Substitutions in an antibody Fv modelled against an Advenella LuxR-type domain

A helical tyrosine, ringed by antibody side chains, marked the starting site on the target, an HTH luxR-type domain-containing protein from Advenella. All structures and effects on binding were computed, and none was measured.

Target sequence: MINSNPTMMQKMALLTPREKEVLKLLGKGLPNKVVAAMLGVTERTIEAHRAHIFRKMKVRNLVHLLYGCTTLESL

Starting Fv: VH: EVQLLESGGRLVQPGGSLTLSCAASGFTFSRYAMSWLRQAPGKGLEWVSGITYGGRFTYYAASVKGRFTISRDNSKNTLYLQMNSLTADDTAVYYCAKVDFNPETDNLRMYWGQGTLVTVSS VL: DIQMTQSPSTLSASVGDRVNITCRASQSVDGYFAWYQQKPGKAPKFLMYKINNLDTGVPSRFSGSGSGTEFTLTISSLQPDDFATYYCQHHGSIELTFGQGTKVEIK

Co-folded model of the target and the binder:
């Protein structure tokens, strides 16, 4: 029986160019305030992007994204 | 069983550089996030750096950001830590760790190696 | 940035004693919390997660309690194997943070 979750590559493909840009900065551990300043937007806008990223990546938060995910791809 | 073996720790002068390696076995290395932690002599545990399973994202403690670089080679089952601009505050046993986050329980469990000693002294 | 402060830093006790170790967080940890045990010359060993969920093989004399910002590790009857340093850990953010440790020594 084949029972698999989308790969990281498949989930990444669902992100818009702006969401990928935000994810790259979040992956460096930068706080929302810094990411917002770097991208010329508000912290509220970054929070919205984070919510969309987490939904598409099927994670609850950044800790889950960075420390988890791969255990769901077991053979 | 999870096996992690750190190497490369030695005596270095302040301002020097050093690369640590961690050989991993007993699990599918490419499926797990990895981390470096350290413990100064007689002191507590400090997280240093982390890396995602594919190496796409890296993150660092403020105390080492800009000086240390974490990397991995999934074809060799090896984790690395490049350390530059070392100071006496970097003297510690450095641990390689497998990070196992269980999304069903929110448990984050670490499996640790034996450690390698880095001494930064004039 | 969550800071974890343990007390006491060192605790002298005898076999059979009840031991309490406290960990205080600078803000709520929302259950993203664990305890580790470390013996001299060894890497830390995972004890329990989410306050009071013991790892497989951890004796039932170990228990945890607390909520919000204050957590306690209790050893109900100290055994020779329990003389070690104990660390609390928070993992609800990218930075994994540890308390400074509590060393349990033989009296």
């Amino acid at each position: 029986m084949i029972n698999s979750n989308p790969t990281m590559m498949q989930k990444m493909a669902l992100l818009t160019p702006r969401e990928k840009e935000v994810l790259k900065l979040l992956g460096k551990g930068l706080p929302n305030k810094v990411v917002a300043a770097m991208l010329g937007v508000t912290e509220r806008t970054i929070e919205a992007h984070r919510a969309h990223i987490f939904r598409k990546m099927k994670v609850r938060n950044l800790v889950h994204l960075l420390y988890g995910c791969t255990t769901l791809e077991s053979l | 069983e999870v096996q992690l073996l750190e190497s490369g720790g030695r005596l270095v002068q302040p301002g020097g550089s050093l690369t640590l390696s961690c050989a991993a076995s007993g699990f599918t290395f490419s499926r797990y996030a990895m981390s470096w932690l350290r413990q100064a002599p007689g002191k507590g545990l400090e997280w240093v750096s982390g890396i995602t399973y594919g190496g796409r994202f890296t993150y660092y403690a403020a105390s080492v950001k800009g000086r240390f670089t974490i990397s991995r080679d999934n074809s060799k089952n090896t984790l690395y830590l490049q350390m530059n601009s070392l100071t006496a505050d970097d003297t510690a046993v450095y641990y390689c760790a497998k990070v196992d986050f269980n999304p069903e329980t929110d448990n984050l469990r670490m499996y640790w190696g034996q450690g390698t000693l880095v001494t930064v002294s004039s | 940035d969550i800071q974890m402060t343990q007390s006491p830093s060192t605790l002298s006790a005898s076999v059979g004693d009840r031991v309490n170790i406290t960990c205080r967080a600078s803000q709520s940890v929302d259950g993203y919390f664990a305890w580790y045990q470390q013996k001299p010359g060894k890497a830390p060993k995972f004890l329990m997660y989410k306050i009071n969920n013991l790892d497989t093989g951890v004796p039932s004399r170990f228990s945890g309690s607390g909520s919000g910002t204050e957590f306690t590790l209790t050893i109900s009857s100290l055994q020779p194997d329990d003389f070690a340093t104990y660390y609390c850990q928070h993992h609800g953010s990218i930075e994994l943070t540890f308390g400074q440790g509590t060393k349990v020594e033989i009296k």

Numbering is sequential along each chain. Antibody residues carry VH or VL, and unprefixed residues belong to the target. The tyrosine, Y67, initially touched VH A33, Y59, V99, F101 and L108 and VL I94 and L96, while VH D106 formed a salt bridge with R60. Each design was built on, and compared with, the best so far, the incumbent.

Design 1 combined VH Y32S and VL Y32I, and was predicted to hold the target about equally tightly. VH position 32 made no steady contact either way. In CDR-L1, the tyrosine had grazed N61, whereas isoleucine packed against R60 and H64. The pose shifted, and CDR-H2 gained hydrogen bonds to T70 and E73 but lost packing on L66 and Y67, possibly an even trade.

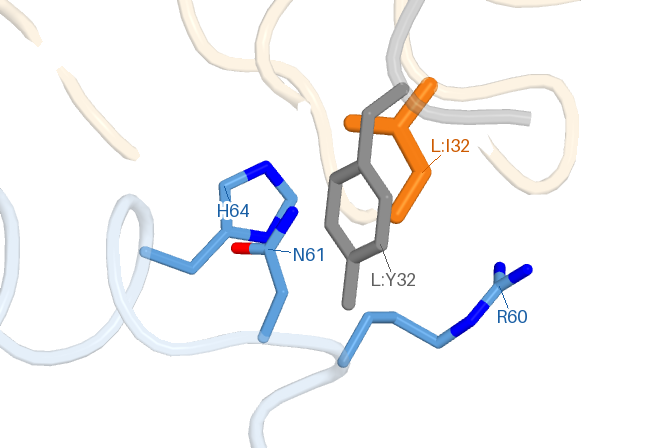
VL Y32I near R60, N61 and H64, with the old binder laid onto the new pose (old side chain gray, new orange, target residues blue). Dashes in these pictures mark polar contacts in a single prediction; the discussion ignores those that don't recur across predictions.

As a result of VH A33S, design 2 lost predicted affinity. The CDR-H1 alanine had packed against Y67, and the serine variant could not be placed reliably. A hydroxyl may be unwelcome where a methyl group meets the ring.

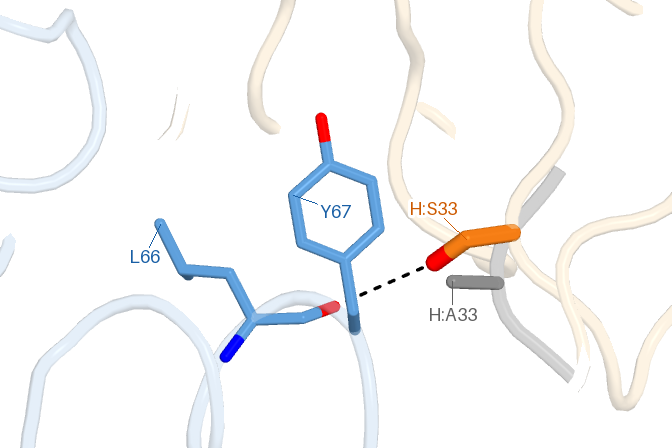
VH A33S beside L66 and Y67.

In our computational screen, VH Y32E with F101M (design 3) weakened binding. VH Y32 had no steady contact, but VH F101 in CDR-H3 had covered H64, Y67 and G68. No dependable pose emerged, and either the added charge or the lost flat ring could have been responsible.

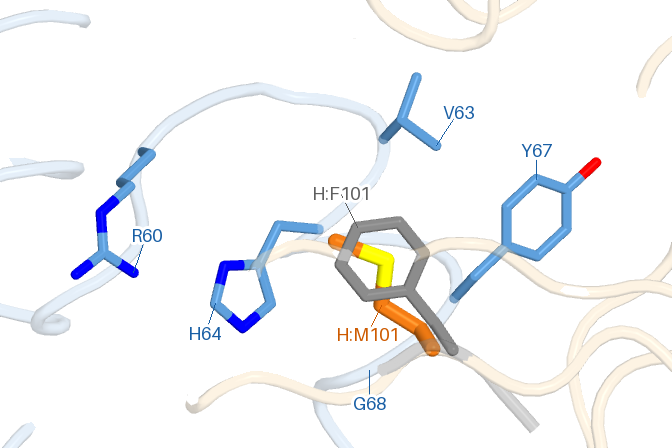
VH F101M with R60, V63, H64, Y67 and G68.

With VH T58S and VL I94W, design 4 was expected to hold the target more weakly. The threonine had only brushed G27 and K28, whereas the CDR-L3 isoleucine packed on L62 and L66 and hydrogen-bonded to Y67 through its backbone. The new pose was uncertain. Tryptophan may have been too bulky, although it was not tested alone.

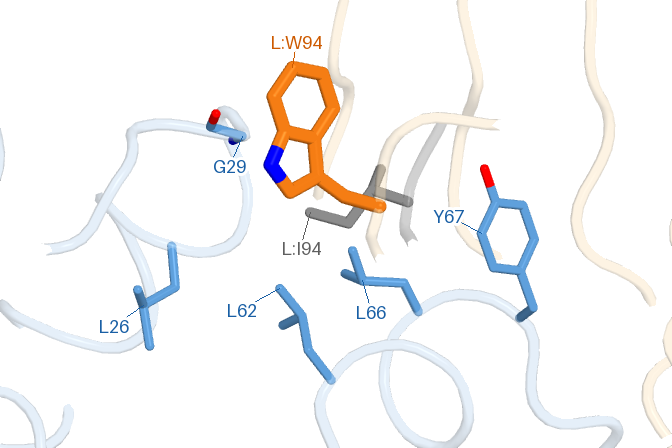
VL I94W with L26, G29, L62, L66 and Y67.

After VH R31K and Y53L (design 5), predicted affinity was essentially neither gained nor lost. Lysine packed on T70, which arginine had scarcely reached. In CDR-H2, leucine exchanged the tyrosine's contacts with M8 and T70 for C69, E73 and a backbone hydrogen bond with L75. The tyrosine thus appeared replaceable.

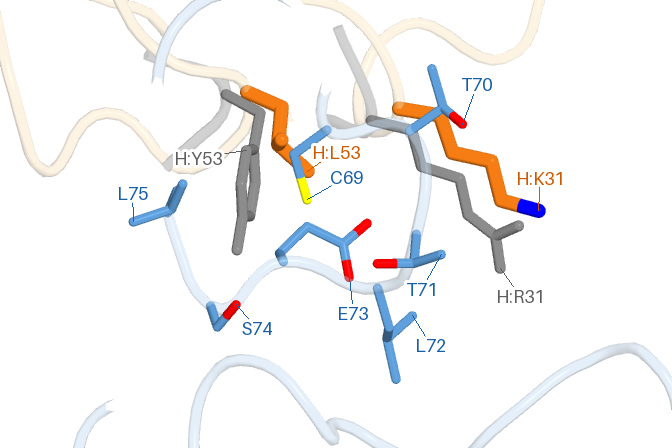
VH Y53L and R31K beside target residues C69 through L75.

Design 6, VH Y53P alone, was predicted to strengthen binding greatly and became the incumbent. Proline gave up M8 and T70 and rested on S74. VH R31 and Y32 now packed on T70, and VL I94 on Y67. Because proline restricts the backbone, it may have favored a CDR-H2 shape suited to the target's C-terminal end, where VH T52, G55 and R56 now hydrogen-bonded with the L75 backbone.

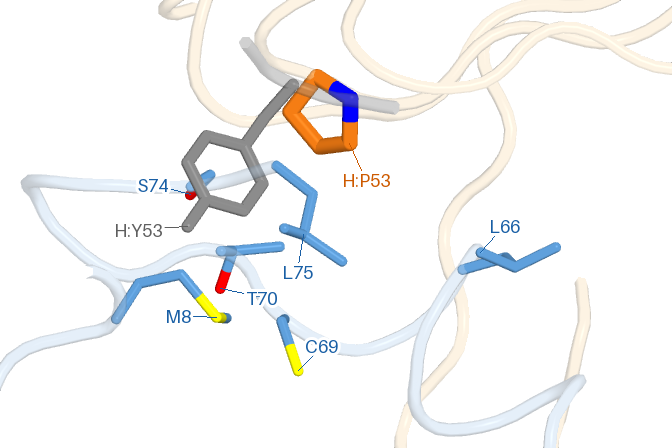
VH Y53P with M8, L66, C69, T70, S74 and L75.

With VH G55W and F101Q, design 7 was modelled as holding the target far more weakly. Tryptophan lost the glycine's backbone bond with L75. Glutamine kept only H64 from the phenylalanine's patch of V63, H64, Y67 and G68. The pose shifted and VH T52 also left L75, a loss that new contacts from VH P53 and Y59 apparently did not repay.

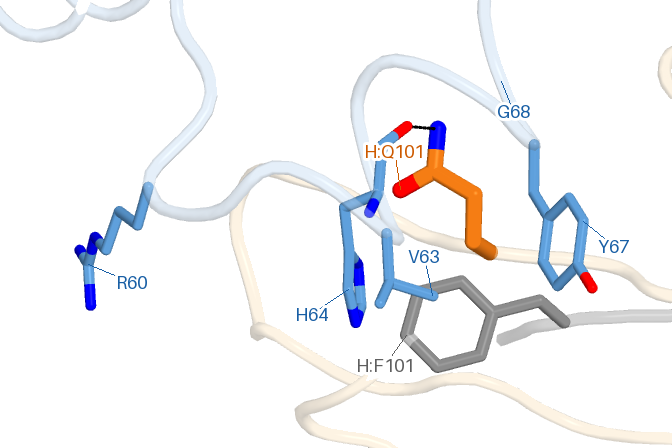
VH F101Q with R60, V63, H64, Y67 and G68.

VH R56F and L108F (design 8) lowered predicted affinity. At VH 56, phenylalanine preserved the arginine's packing and backbone bond with L75. At VH 108 in CDR-H3, it added V63 to the leucine's Y67 contact. VH Y32 lost T70, but the contacts offered no clear explanation.

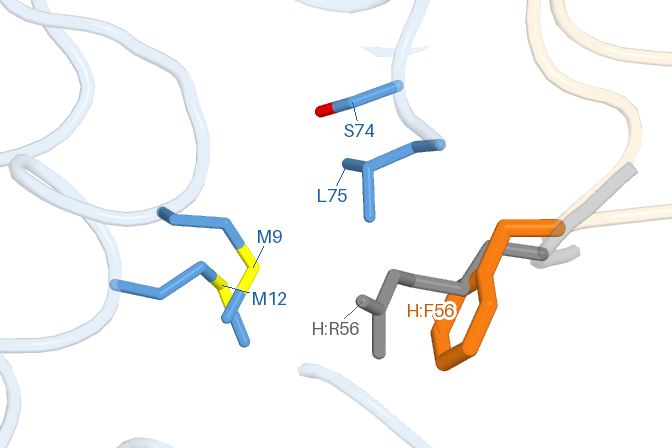
VH R56F near M9, M12, S74 and L75.

In the screen, VH T52W (design 9) was predicted to weaken binding severely. Threonine had packed on L66 and L75 and hydrogen-bonded to the L75 backbone. Tryptophan yielded no reliable complex, suggesting too little room for its rings.

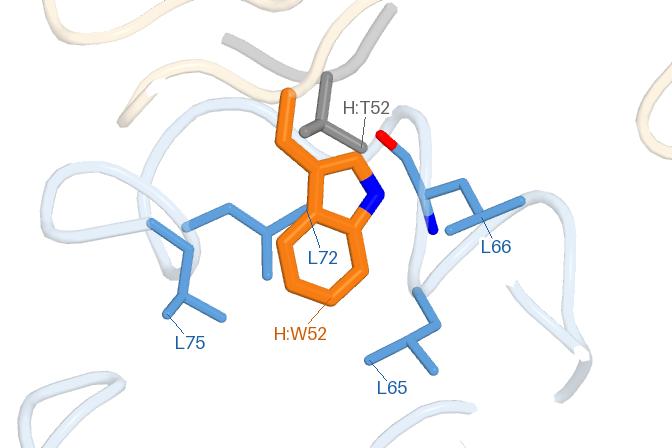
VH T52W with L65, L66, L72 and L75.

With VH G55S and Y59W, design 10 was expected to hold the target more tightly, and it replaced the incumbent. Serine retained the backbone bond with L75. Tryptophan kept the tyrosine's packing on L66 and Y67, reached K28 and added a hydrogen bond to Y67. Its broad ring and NH donor plausibly suited this surface, although the two effects were not separated.

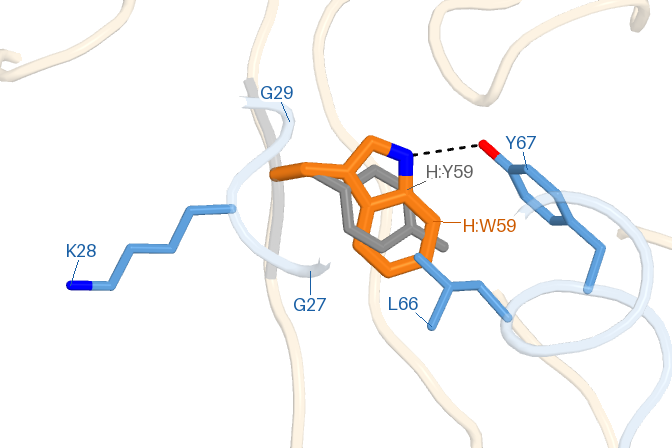
VH Y59W with G27, K28, G29, L66 and Y67.

As a result of VH R31L and F57P (design 11), much predicted affinity was lost. The arginine had contacted T70, and the CDR-H2 phenylalanine had spanned L23, K24, G27, L66 and L75. No trustworthy pose remained. Proline could hardly cover that largely hydrophobic patch, though the leucine may also have contributed.

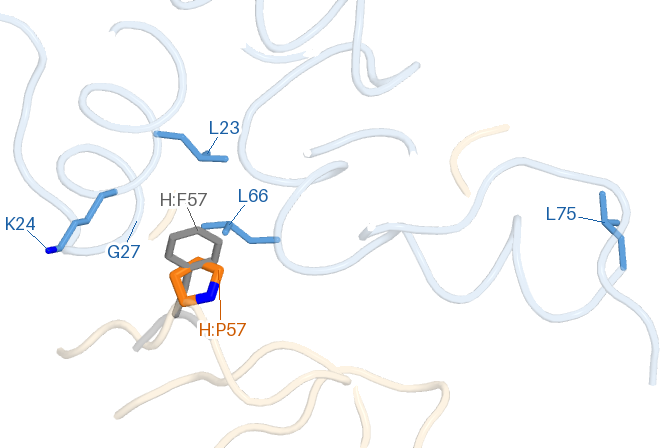
VH F57P with L23, K24, G27, L66 and L75.

Design 12, carrying VH R56S and VL E95R, was predicted to strengthen binding and became the incumbent. Serine gave up the arginine's contact with M12, kept its interactions with L75 and added a hydrogen bond to that residue's backbone, a role suited to a short hydroxyl side chain. In CDR-L3, arginine only skimmed K28 and G29, much as glutamate had skimmed G29, while VL I94 gained G27. Neither substitution could be credited alone.

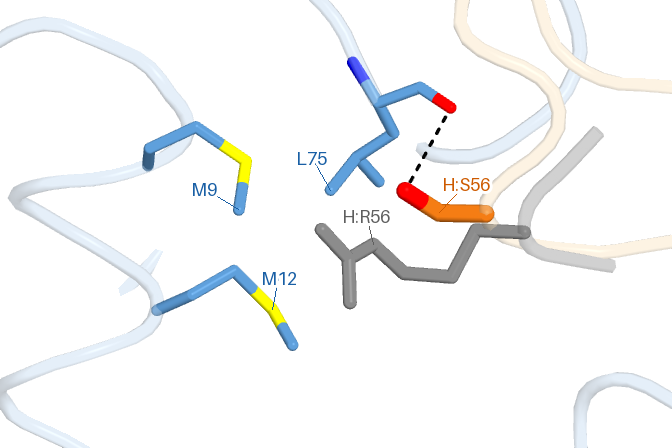
VH R56S near M9, M12 and L75.

With VH T52V and S56Q, design 13 was expected to hold the target more weakly. Valine, shaped like threonine but lacking its hydroxyl, kept L66 and lost L75. Glutamine still packed on L75 but formed none of the serine's hydrogen bonds. VH G54 also lost its bond with L75, VH P53 left S74 and VH Y32 left T70, suggesting that one or both hydroxyls helped seat the loop.

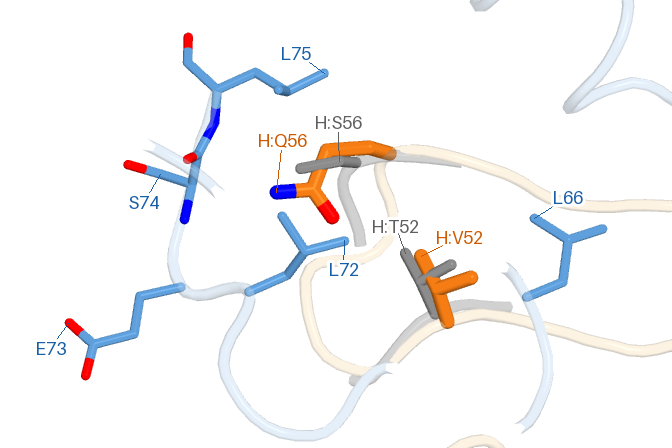
VH S56Q and T52V with L66, L72, E73, S74 and L75.

VH F57L (design 14) caused a large loss of predicted affinity. Leucine touched K24 and G27 but missed L23, L66 and L75, which phenylalanine had reached. VH T52 and S55 lost hydrogen bonds to L75, and VH P53 lost S74. Hydrophobicity alone seemed insufficient, perhaps because the ring also held L75 against the loop.

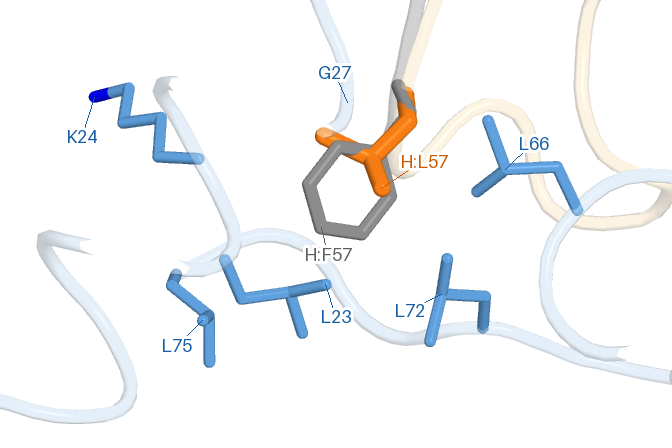
VH F57L with L23, K24, G27, L66, L72 and L75.

In the screen, the reversions VH S55G and W59Y (design 15) were predicted to weaken binding sharply. Glycine kept the backbone bond with L75. Tyrosine retained packing on L66 and Y67 but lost K28 and the hydrogen bond to Y67, and VL I94 lost G27. This supported the value of the pair, with the contacts pointing toward the tryptophan.

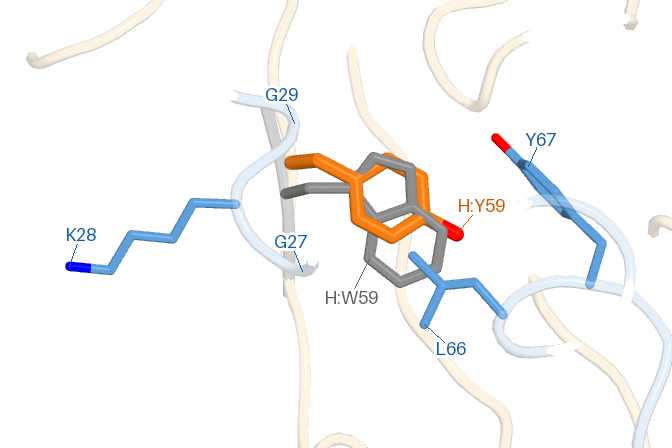
VH W59Y with G27, K28, G29, L66 and Y67.

With VH S55T and VL R95Y, design 16 was modelled as holding the target far more weakly. Threonine lost the serine's bond with L75, possibly because a branched side chain suited this turn poorly. Tyrosine replaced the arginine's glancing contacts with a hydrogen bond to the G29 backbone, and VH F57 gained K24. However, VH W59 lost K28, and VL I94 lost G27 and G29.

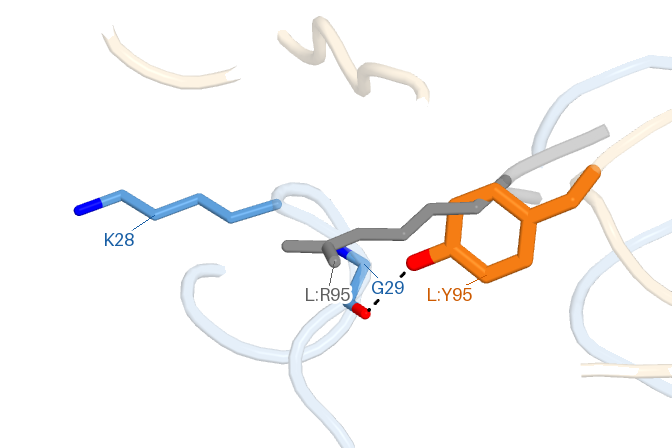
VL R95Y beside K28 and G29.

Design 12 was the best overall, with a confidently modelled interface and far stronger predicted binding than the start. It carried VH Y53P, G55S, R56S and Y59W and VL E95R.

Final Fv: VH: EVQLLESGGRLVQPGGSLTLSCAASGFTFSRYAMSWLRQAPGKGLEWVSGITPGSSFTWYAASVKGRFTISRDNSKNTLYLQMNSLTADDTAVYYCAKVDFNPETDNLRMYWGQGTLVTVSS VL: DIQMTQSPSTLSASVGDRVNITCRASQSVDGYFAWYQQKPGKAPKFLMYKINNLDTGVPSRFSGSGSGTEFTLTISSLQPDDFATYYCQHHGSIRLTFGQGTKVEIK

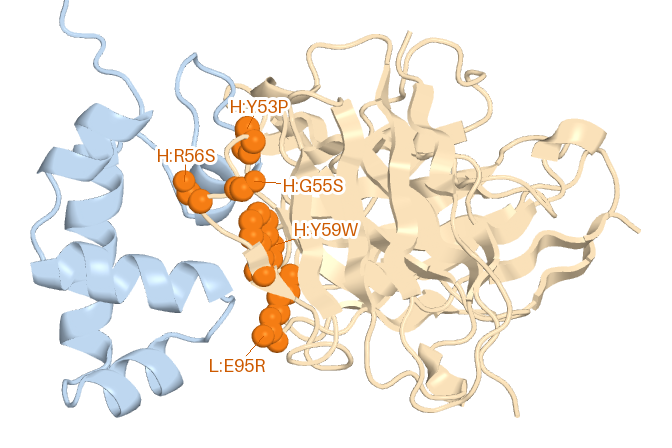
The final complex, with the target pale blue, the binder pale orange and side chains that differ from the start as orange spheres.

The predictions favored a binder that enclosed Y67 and the neighboring L66 with nonpolar side chains: alanine at VH 33, tryptophan at VH 59, phenylalanine at VH 101 and isoleucine at VL 94, supported by VH V99 and L108 and VL L96. The salt bridge from VH D106 to R60 persisted but was never tested. They also favored a CDR-H2 that gripped the L75 backbone, with threonine at VH 52, proline at 53 and small residues at 54 to 56, alongside phenylalanine at VH 57 bridging L23, L66 and L75.

Single substitutions argued against serine at VH 33, tryptophan at VH 52 and leucine at VH 57. Paired substitutions argued, less directly, against bulky or branched residues at VH 55, long ones at VH 56, tryptophan at VL 94 and removal of the ring at VH 101. New contacts did not improve predicted binding when the hold on L66, Y67 or L75 loosened.